# An antibody Fv against a DUF6984 domain-containing protein

A tryptophan on a β-strand is the most distinctive residue of the site considered here, on a DUF6984 domain-containing protein from Gammaproteobacteria. Around it, strands and loops present a mixture of nonpolar, polar and charged side chains.

Target sequence: MRSPSSKEVQILSLLLKKAGLDFCATTLEVEPMNDGRMGSLKIGKNHELRSFGSQVAEEQYTDNDGVPFIASLYLDKEGMPYELDIWKVDFSETEVLNGNS

Starting antibody Fv: VH: EVQLVESGGALVQPGRSLRLSCAASGFLIILYDMHWVRQAPGKGLEWVSGIDGLGTTIGYADSVKGRFTISRDNAKNSLYLQVNSLRAEDTALYYCVKGSPYRRSFDPRYRRLDYWGQGTLVTVSS VL: DIVMTQFPLSLPVTPGEPASISCRSSQSLLYSDGFSLLDWYLQKPGQSPQLLIYLASNRFSGVPDRFSGSGSGTDFTLKISRVEAEDVGVYYCMQNLELYTFGQGTRLEIK

In silico complex, binder last:
């Protein structure tokens, strides 16, 4: 687990606001998923012991290579942030998320 | 703001064909599943067809299979339904529907019909 | 094929009182993680349908908290805790386990 990057915080903060949720993105703990570096994240401790509850917000983006991607925020069954899903339409890595190291 | 504007509905004789169109704005259709749902006058809702963002997975209701073809043009941000060999029972208001965001497009947990257009009326009468 | 049956088909209500609409599936709608793949839609007079509830119990964005969904497997309920005049219309349940099938609708009217 690590703190989210600056760009990850921007995306998570927007999605939390769209969902009407009062969580601070900078305090979340995240772990990258094995998705070909598109940028999907597990959120919070004990992810393996928690279950998907709902999808509560999404936002579309254009990556640096001009290819669109969509970010979606998921909560667990308890209503806590659970996953950030990133899908880039050509399945390539998401440059804007991997260039901010 | 999400907008879906259907067109191409008309009064036609049985056996004829129409091409229904849906112009989407406020979002990129490639990021979403898209659907057609119809409603016969004074009747309930019937799902007709759906297509994923990449066009790799397509579904049809049994009542239209072999006669209707769904397609999308992502560059024009538009959804289409080719409706062939029309029958009286195809008379309905046809809605364009924005589905859920794509995430491995056949996970049933994400199969919502989130936003609906106003519909285009197809009337099939002899 | 999955058949969706709603009851009642017509539901006259007094404003301010609760309402309850039932939906039954011919097959279990449980998915592998325990979710029931059932949504609820409202079509107000002269309008297009709008999503109310997804995954049996989750309110869609902008849906008032007087709407709630419950149930699992084959039996589902939509409740409106206090009916308002704007709630008039036809309510549809929909299964999305195997393609998409709507119930026949429940017309809610103010009496």

All structures and binding outcomes described here are computed predictions, and none is a measurement. Binder residues carry the prefix H: for the heavy chain or L: for the light chain, while target residues have no prefix. Numbering runs sequentially along each chain and follows no antibody scheme.

In the starting model, that tryptophan, W87, is met by H:L31, H:L54 and H:Y102. CDR-H1 lies against Q60, P68 and I70, CDR-H3 reaches the acidic residues E58, E83 and D85, and the light chain covers F52 to Q55 along with K77. Each mutant is compared with the baseline, the best design up to that point.

## The heavy-chain loops

If H:F106H is made, binding to the target is likely to be comparable. Neither phenylalanine nor histidine holds a steady target contact at this CDR-H3 position, which may explain the tolerance. Elsewhere, L:N58 gains a hydrogen bond to the G53 backbone, and the L:D33 backbone loses its bond to K77. The starting design remains the baseline.

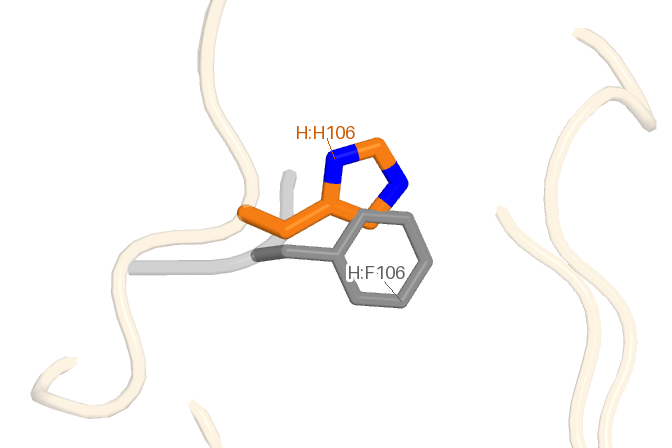
H:F106H, with no target residue near enough to draw; close-ups show the old side chain in gray, the new one in orange and target residues in blue. Each close-up shows one of several predicted models, with close polar atoms joined by dashes; the text goes by what most predictions agree on, which may be fewer bonds.

For H:I30Y, H:P101N and H:Y110M together, the model expects binding to fall sharply. In the baseline, H:I30 of CDR-H1 rests on V89, while in CDR-H3, H:P101 lies against E58 and I70 and H:Y110 against F52 and Y74. The mutant cannot be placed reliably on the target, so its contacts are unknown. Added bulk, a less constrained backbone or a lost aromatic ring could each contribute.

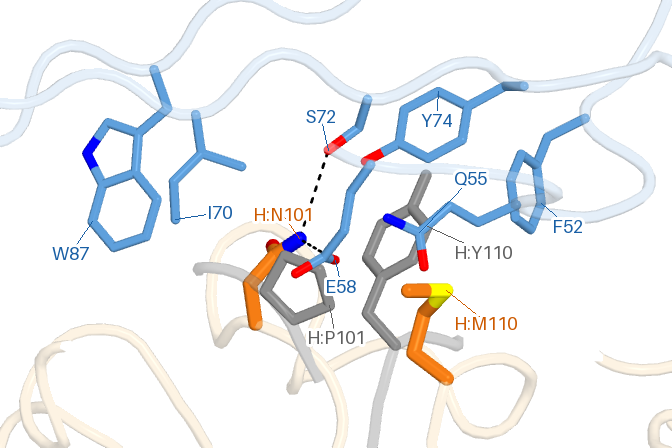
H:P101N and H:Y110M with target residues including F52, E58, I70 and Y74.

The variant carrying H:Y102F, H:R103M and H:R109L in CDR-H3 is predicted to be a weaker binder than the baseline. H:F102 still touches W87, but H:L109 gives up the contact with F52. H:M103 lies against W87 and F91, whereas the arginine touches Y74 and forms salt bridges with E83 and D85. Leaving those acids unpaired is a plausible cost, although the mutations are not tested separately.

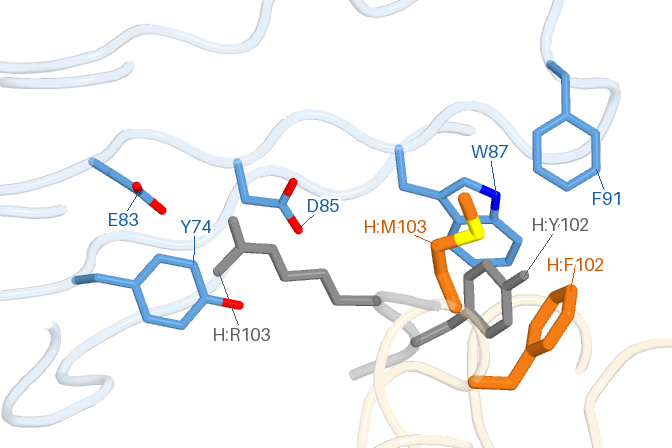
H:R103M and H:Y102F with target residues Y74, E83, D85, W87 and F91.

## CDR-H1 and the surface around Q60 and P68

The combination of H:L28I, H:L54I and L:Y54F, compared with the baseline, is predicted to reduce affinity greatly. Beforehand, H:L28 covers P68 and hydrogen-bonds to Q60 through its backbone, H:L54 of CDR-H2 touches W87 and F91, and the framework residue L:Y54 rests on S54 and bonds to the Q55 backbone. No dependable bound arrangement emerges for the mutant. The substitutions look conservative, but isoleucine branches closer to the backbone than leucine and phenylalanine lacks the tyrosine hydroxyl, so any of them might matter.

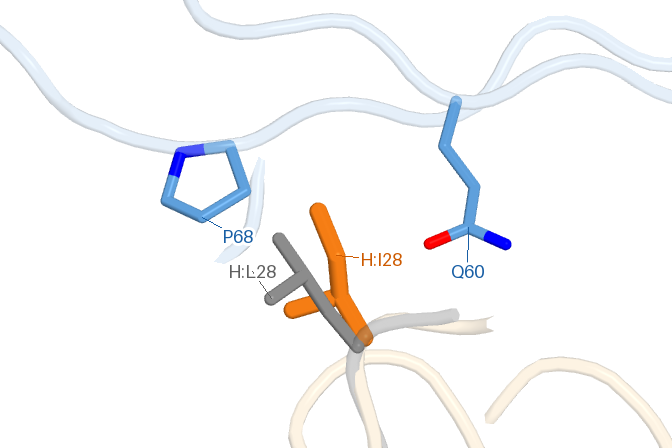
H:L28I with target residues Q60 and P68.

If H:L28Y is made alone, binding is likely to be much poorer. The model again fails to settle on a complex, leaving no new contacts to compare with those of leucine at P68 and Q60. One inference is that a long, rigid aromatic side chain fits poorly where a compact aliphatic one meets the proline ring.

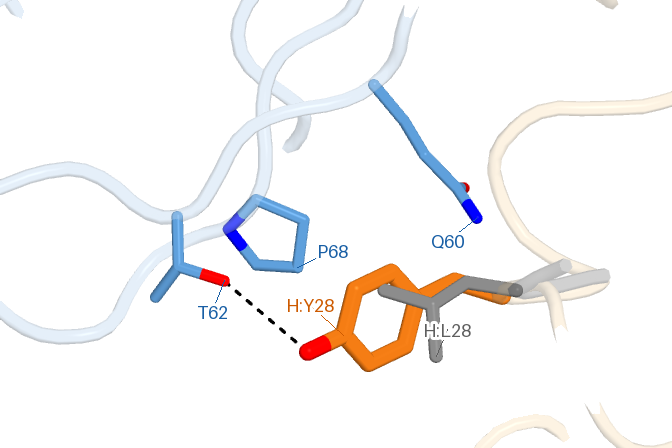
H:L28Y with target residues Q60, T62 and P68.

For H:L28D, the model expects binding to fall steeply. Aspartate retains the backbone bond to Q60 and adds packing and further hydrogen bonding there, but it leaves P68, and H:L54 loses W87 and F91. H:L31 picks up P68 and V89 without rescuing the design. Polar contact with Q60 thus appears a poor substitute for the nonpolar fit of leucine.

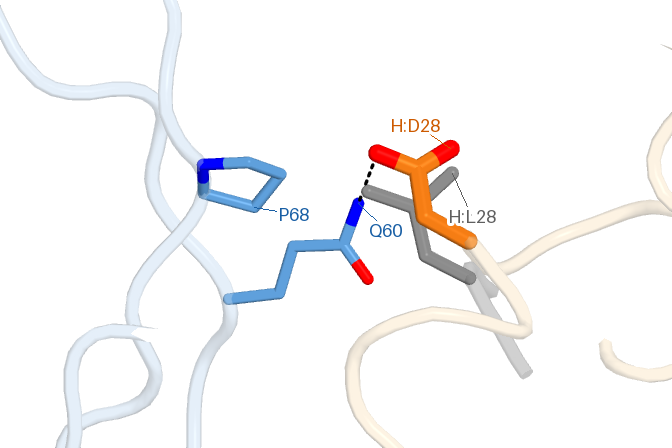
H:L28D with target residues Q60 and P68.

The H:L31F variant is modelled as a weaker binder than the baseline. Leucine sits among Q60, F69, I70 and W87, and phenylalanine keeps these partners while extending to P68 and V89. However, H:L54 parts from W87, and H:R103 loses Y74 and its salt bridge with E83. The larger ring may gain local contact at the expense of how neighboring loops sit. The baseline is still the starting design.

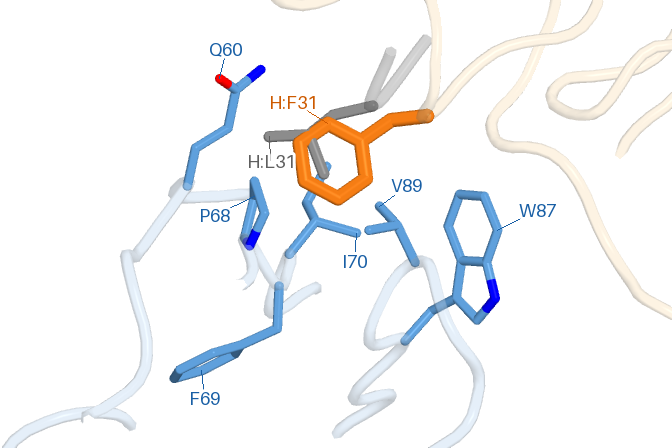
H:L31F with target residues Q60, P68, F69, I70, W87 and V89.

## CDR-L1 beside F52 and K77

L:F35N, compared with the baseline, is predicted to enhance affinity for the target. Phenylalanine lies against F52, G53 and K77, whereas asparagine hydrogen-bonds to K77 and the F52 backbone. Nearby, L:N58 gains a bond to the G53 backbone. A small amide probably suits the lysine and the polar backbone groups here better than a hydrocarbon ring does. This mutant becomes the baseline.

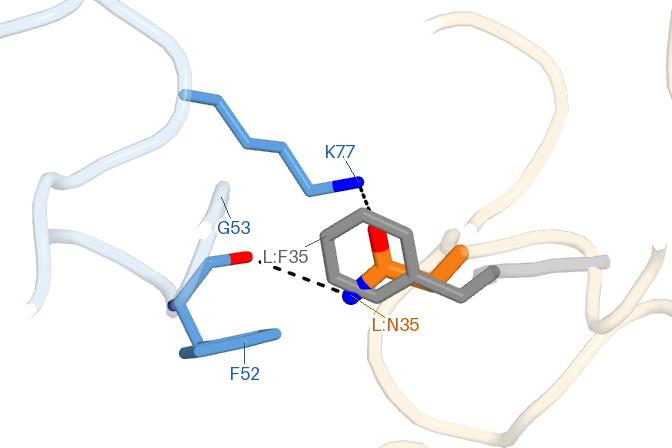
L:F35N with target residues F52, G53 and K77.

## The strand surface from P68 to W87

If H:L28N, H:L31V and L:D33I are made together, binding is likely to be far poorer. In the baseline, H:L28 engages Q60 and P68, H:L31 contacts Q60, F69, I70, W87 and V89, and L:D33 only grazes S51, F52 and K77. The mutant's placement is too uncertain to interpret. Disturbed CDR-H1 packing would agree with the earlier H:L28 mutants, but no single mutation can be held responsible.

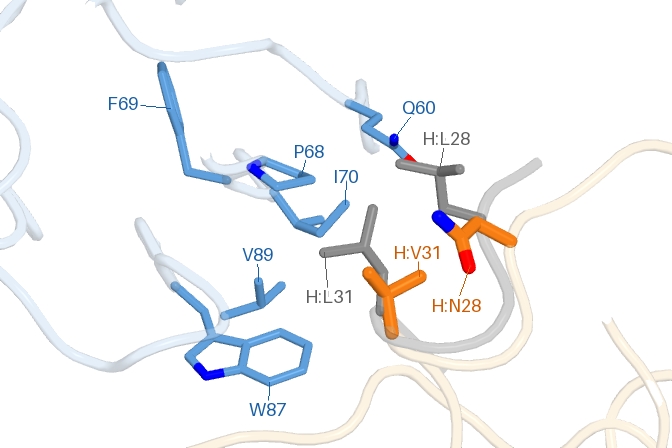
H:L31V and H:L28N with target residues including Q60, P68, I70 and W87.

For H:L31F, H:L54Y and H:P101W in combination, the model expects a large fall in binding. H:F31 reaches P68 but loses W87, while H:Y54 keeps W87 and F91 and adds a hydrogen bond to the V89 backbone. H:W101 meets W87 in place of the proline's partners, E58 and I70. Meanwhile H:Y32 loses I70, H:Y110 loses Y74, and H:R112 loses a hydrogen bond to Q55. Enlarging residues in all the heavy-chain CDRs at once may crowd the interface.

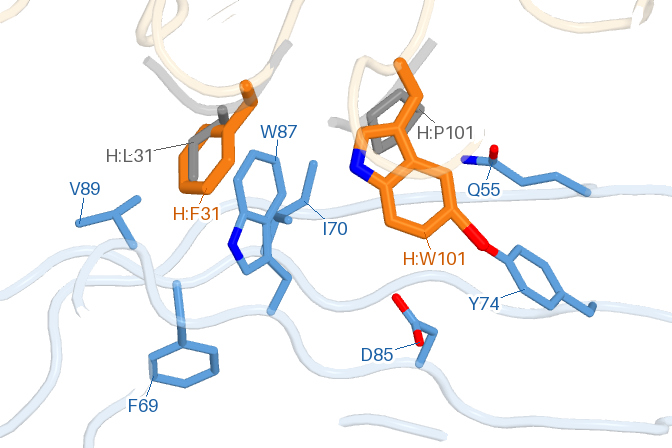
H:L31F and H:P101W with target residues including F69, I70, W87 and V89.

The H:L28G variant is predicted to be a far weaker binder than the baseline. Glycine removes the side chain that covers P68 and loosens the backbone that bonds to Q60. Either effect could matter, but the model gives no trustworthy complex in which to distinguish them.

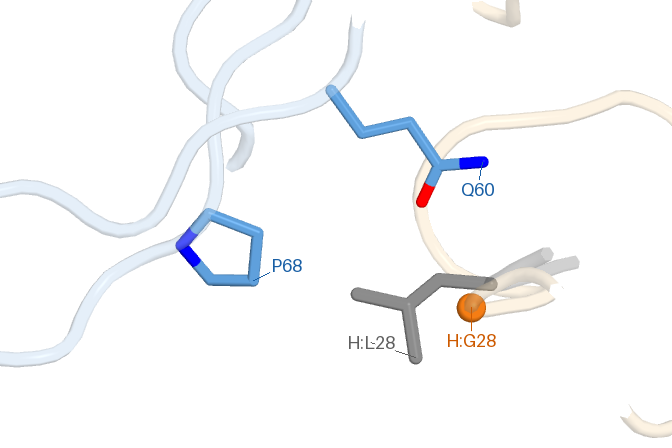
H:L28G with target residues Q60 and P68.

H:L28A, compared with the baseline, is predicted to reduce affinity severely. The backbone bond to Q60 survives, but the methyl group does not reach P68. As with aspartate, H:L31 takes up P68 while H:L54 loses W87 and F91; here L:Y54 also loses its packing against S54. With the tyrosine, aspartate and glycine results, this suggests that both the size and the nonpolar character of leucine help to seat the Fv.

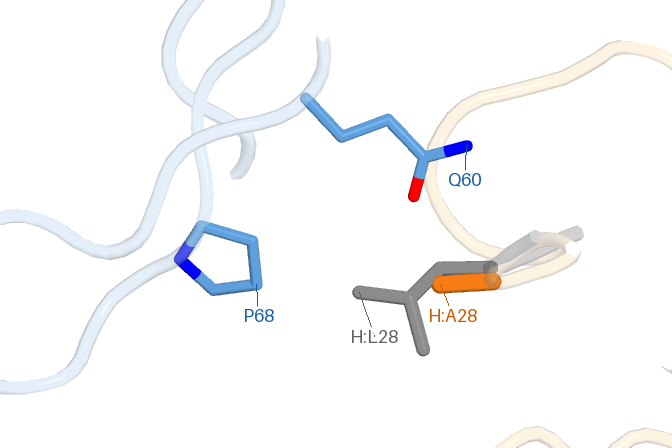
H:L28A with target residues Q60 and P68.

## CDR-H3 and the acidic patch at D85

If H:P101K is made, binding is likely to be much poorer. Lysine keeps the proline's contact with I70, gives up E58, and forms hydrogen bonds with S72 and Y74 and a salt bridge with D85. Against these gains, H:Y32 no longer packs against E58, and H:L54 loses W87 and F91. Proline may hold a loop shape worth more than the added polar contacts, a reading compatible with the combined mutants containing asparagine or tryptophan here.

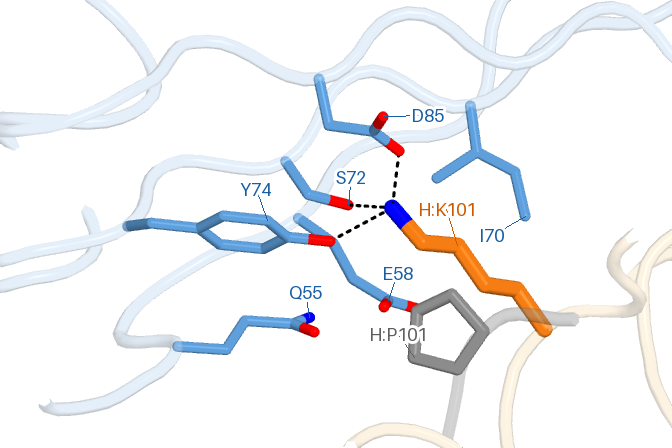
H:P101K with target residues including E58, I70, S72, Y74 and D85.

For H:R103N, the model expects binding to rise. In the current baseline, arginine lies against D85 and forms a salt bridge with it, whereas asparagine only brushes Y74, D85 and W87. The adjacent H:R104 now contacts M33 and D85 and hydrogen-bonds to D85 through its backbone, although H:L54 loses F91 and L:N58 loses its bond to G53. A short polar residue may let its neighbor engage the acidic patch, which does not happen in the earlier mutant containing H:R103M. H:R103N joins L:F35N in the baseline.

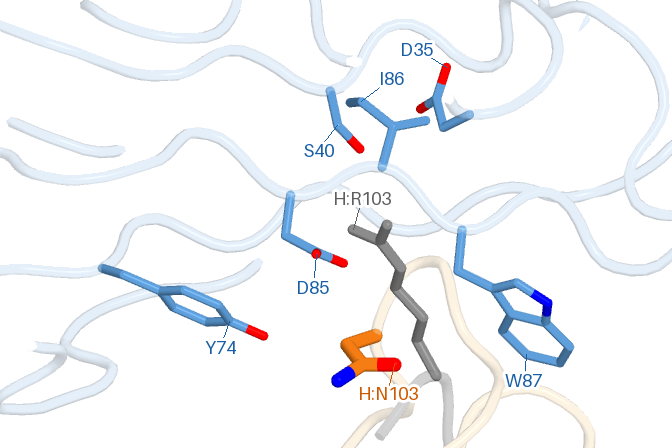
H:R103N with target residues including S40, Y74, D85 and W87.

## CDR-H1 and CDR-H3 around E58 and Q60

The H:F27G variant is expected to be a much weaker binder than the baseline. Both residues make only marginal contact with Q60, so direct contacts do not explain the result. Farther away, H:K98 gains a salt bridge with E58, but H:L54 loses W87, and H:R104 loses M33 and its backbone bond to D85. Phenylalanine may support the conformation of CDR-H1 from within the antibody, and it is retained.

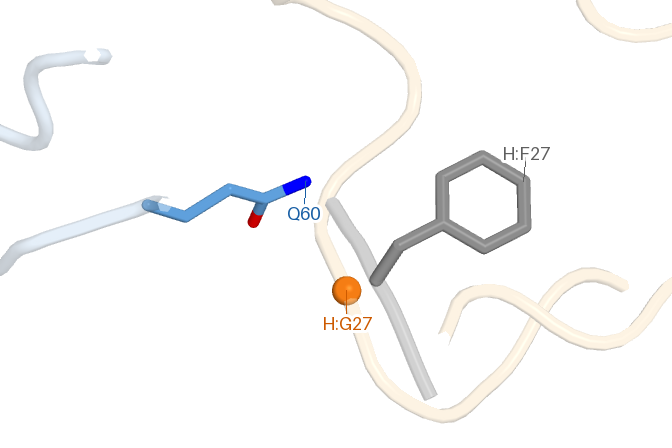
H:F27G with target residue Q60.

The combination of H:Y32N, H:Y102N and H:D107G, compared with the baseline, is predicted to enhance affinity. H:Y32 hydrogen-bonds to E58 and lies against E58 and I70, both of which asparagine scarcely reaches. H:N102 preserves the contact with W87, and neither H:D107 nor H:G107 has a steady target partner. Elsewhere, H:K98 forms a salt bridge with E58, H:L31 gains P68 and H:L54 regains F91, while H:F106 loses W87 and F91 and H:R109 loses F52. Smaller side chains may let the loops settle differently, but the credit belongs to the set as a whole, which is carried forward.

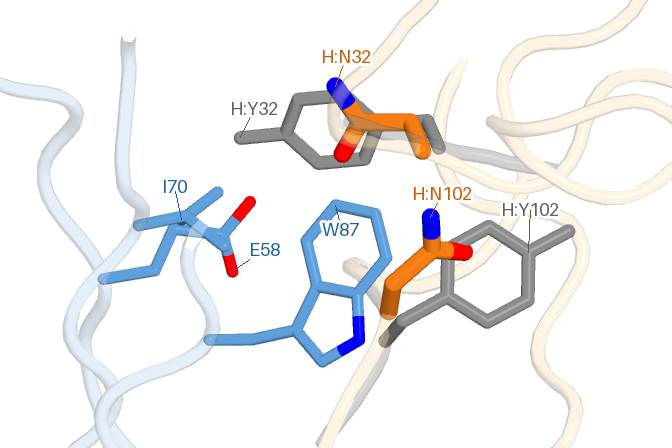
H:Y102N and H:Y32N with target residues E58, I70 and W87.

## The interface as a whole

The best design carries L:F35N, H:R103N, H:Y32N, H:Y102N and H:D107G. It is predicted to bind far better than the starting Fv, and its interface is modelled with confidence.

Final sequence: VH: EVQLVESGGALVQPGRSLRLSCAASGFLIILNDMHWVRQAPGKGLEWVSGIDGLGTTIGYADSVKGRFTISRDNAKNSLYLQVNSLRAEDTALYYCVKGSPNNRSFGPRYRRLDYWGQGTLVTVSS VL: DIVMTQFPLSLPVTPGEPASISCRSSQSLLYSDGNSLLDWYLQKPGQSPQLLIYLASNRFSGVPDRFSGSGSGTDFTLKISRVEAEDVGVYYCMQNLELYTFGQGTRLEIK

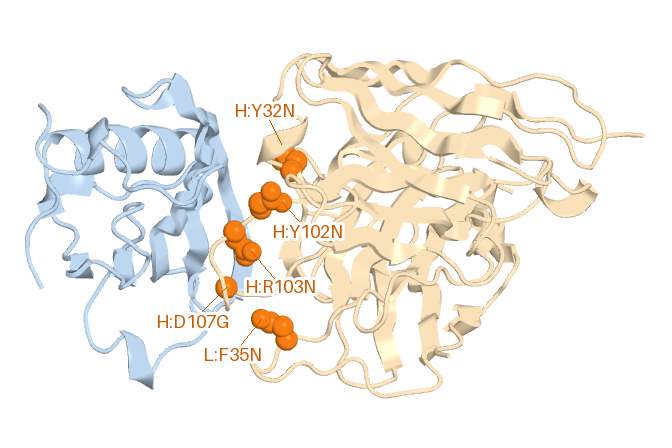
The final complex, with the target in pale blue, the binder in pale orange and side chains that differ from the start as orange spheres.

The predictions favor medium-sized aliphatic side chains on the surface running from P68 to W87. The clearest case is H:L28 against Q60 and P68, where smaller, acidic and aromatic replacements all fare much worse. Leucine is also preferred to phenylalanine at H:31, over I70 and W87, and loss of H:L54 contact with W87 recurs among the poorer mutants. H:F27 and H:P101 are best kept, probably for the loop shapes they support.

Around the polar parts of the site, the predictions favor asparagine at L:35, beside the F52 backbone, and at H:103, which bonds to Y74 in the final model. Smaller residues at H:32, H:102 and H:107 are supported only as a group. The target's acids end up with basic partners, H:K98 and H:R112 at E58 and H:R104 at E83 and D85, though these positions are not themselves mutated. What the predictions disfavor is added bulk in the heavy-chain loops, glycine at H:27 or H:28, and new hydrogen bonds or salt bridges gained at the cost of the heavy chain's nonpolar packing.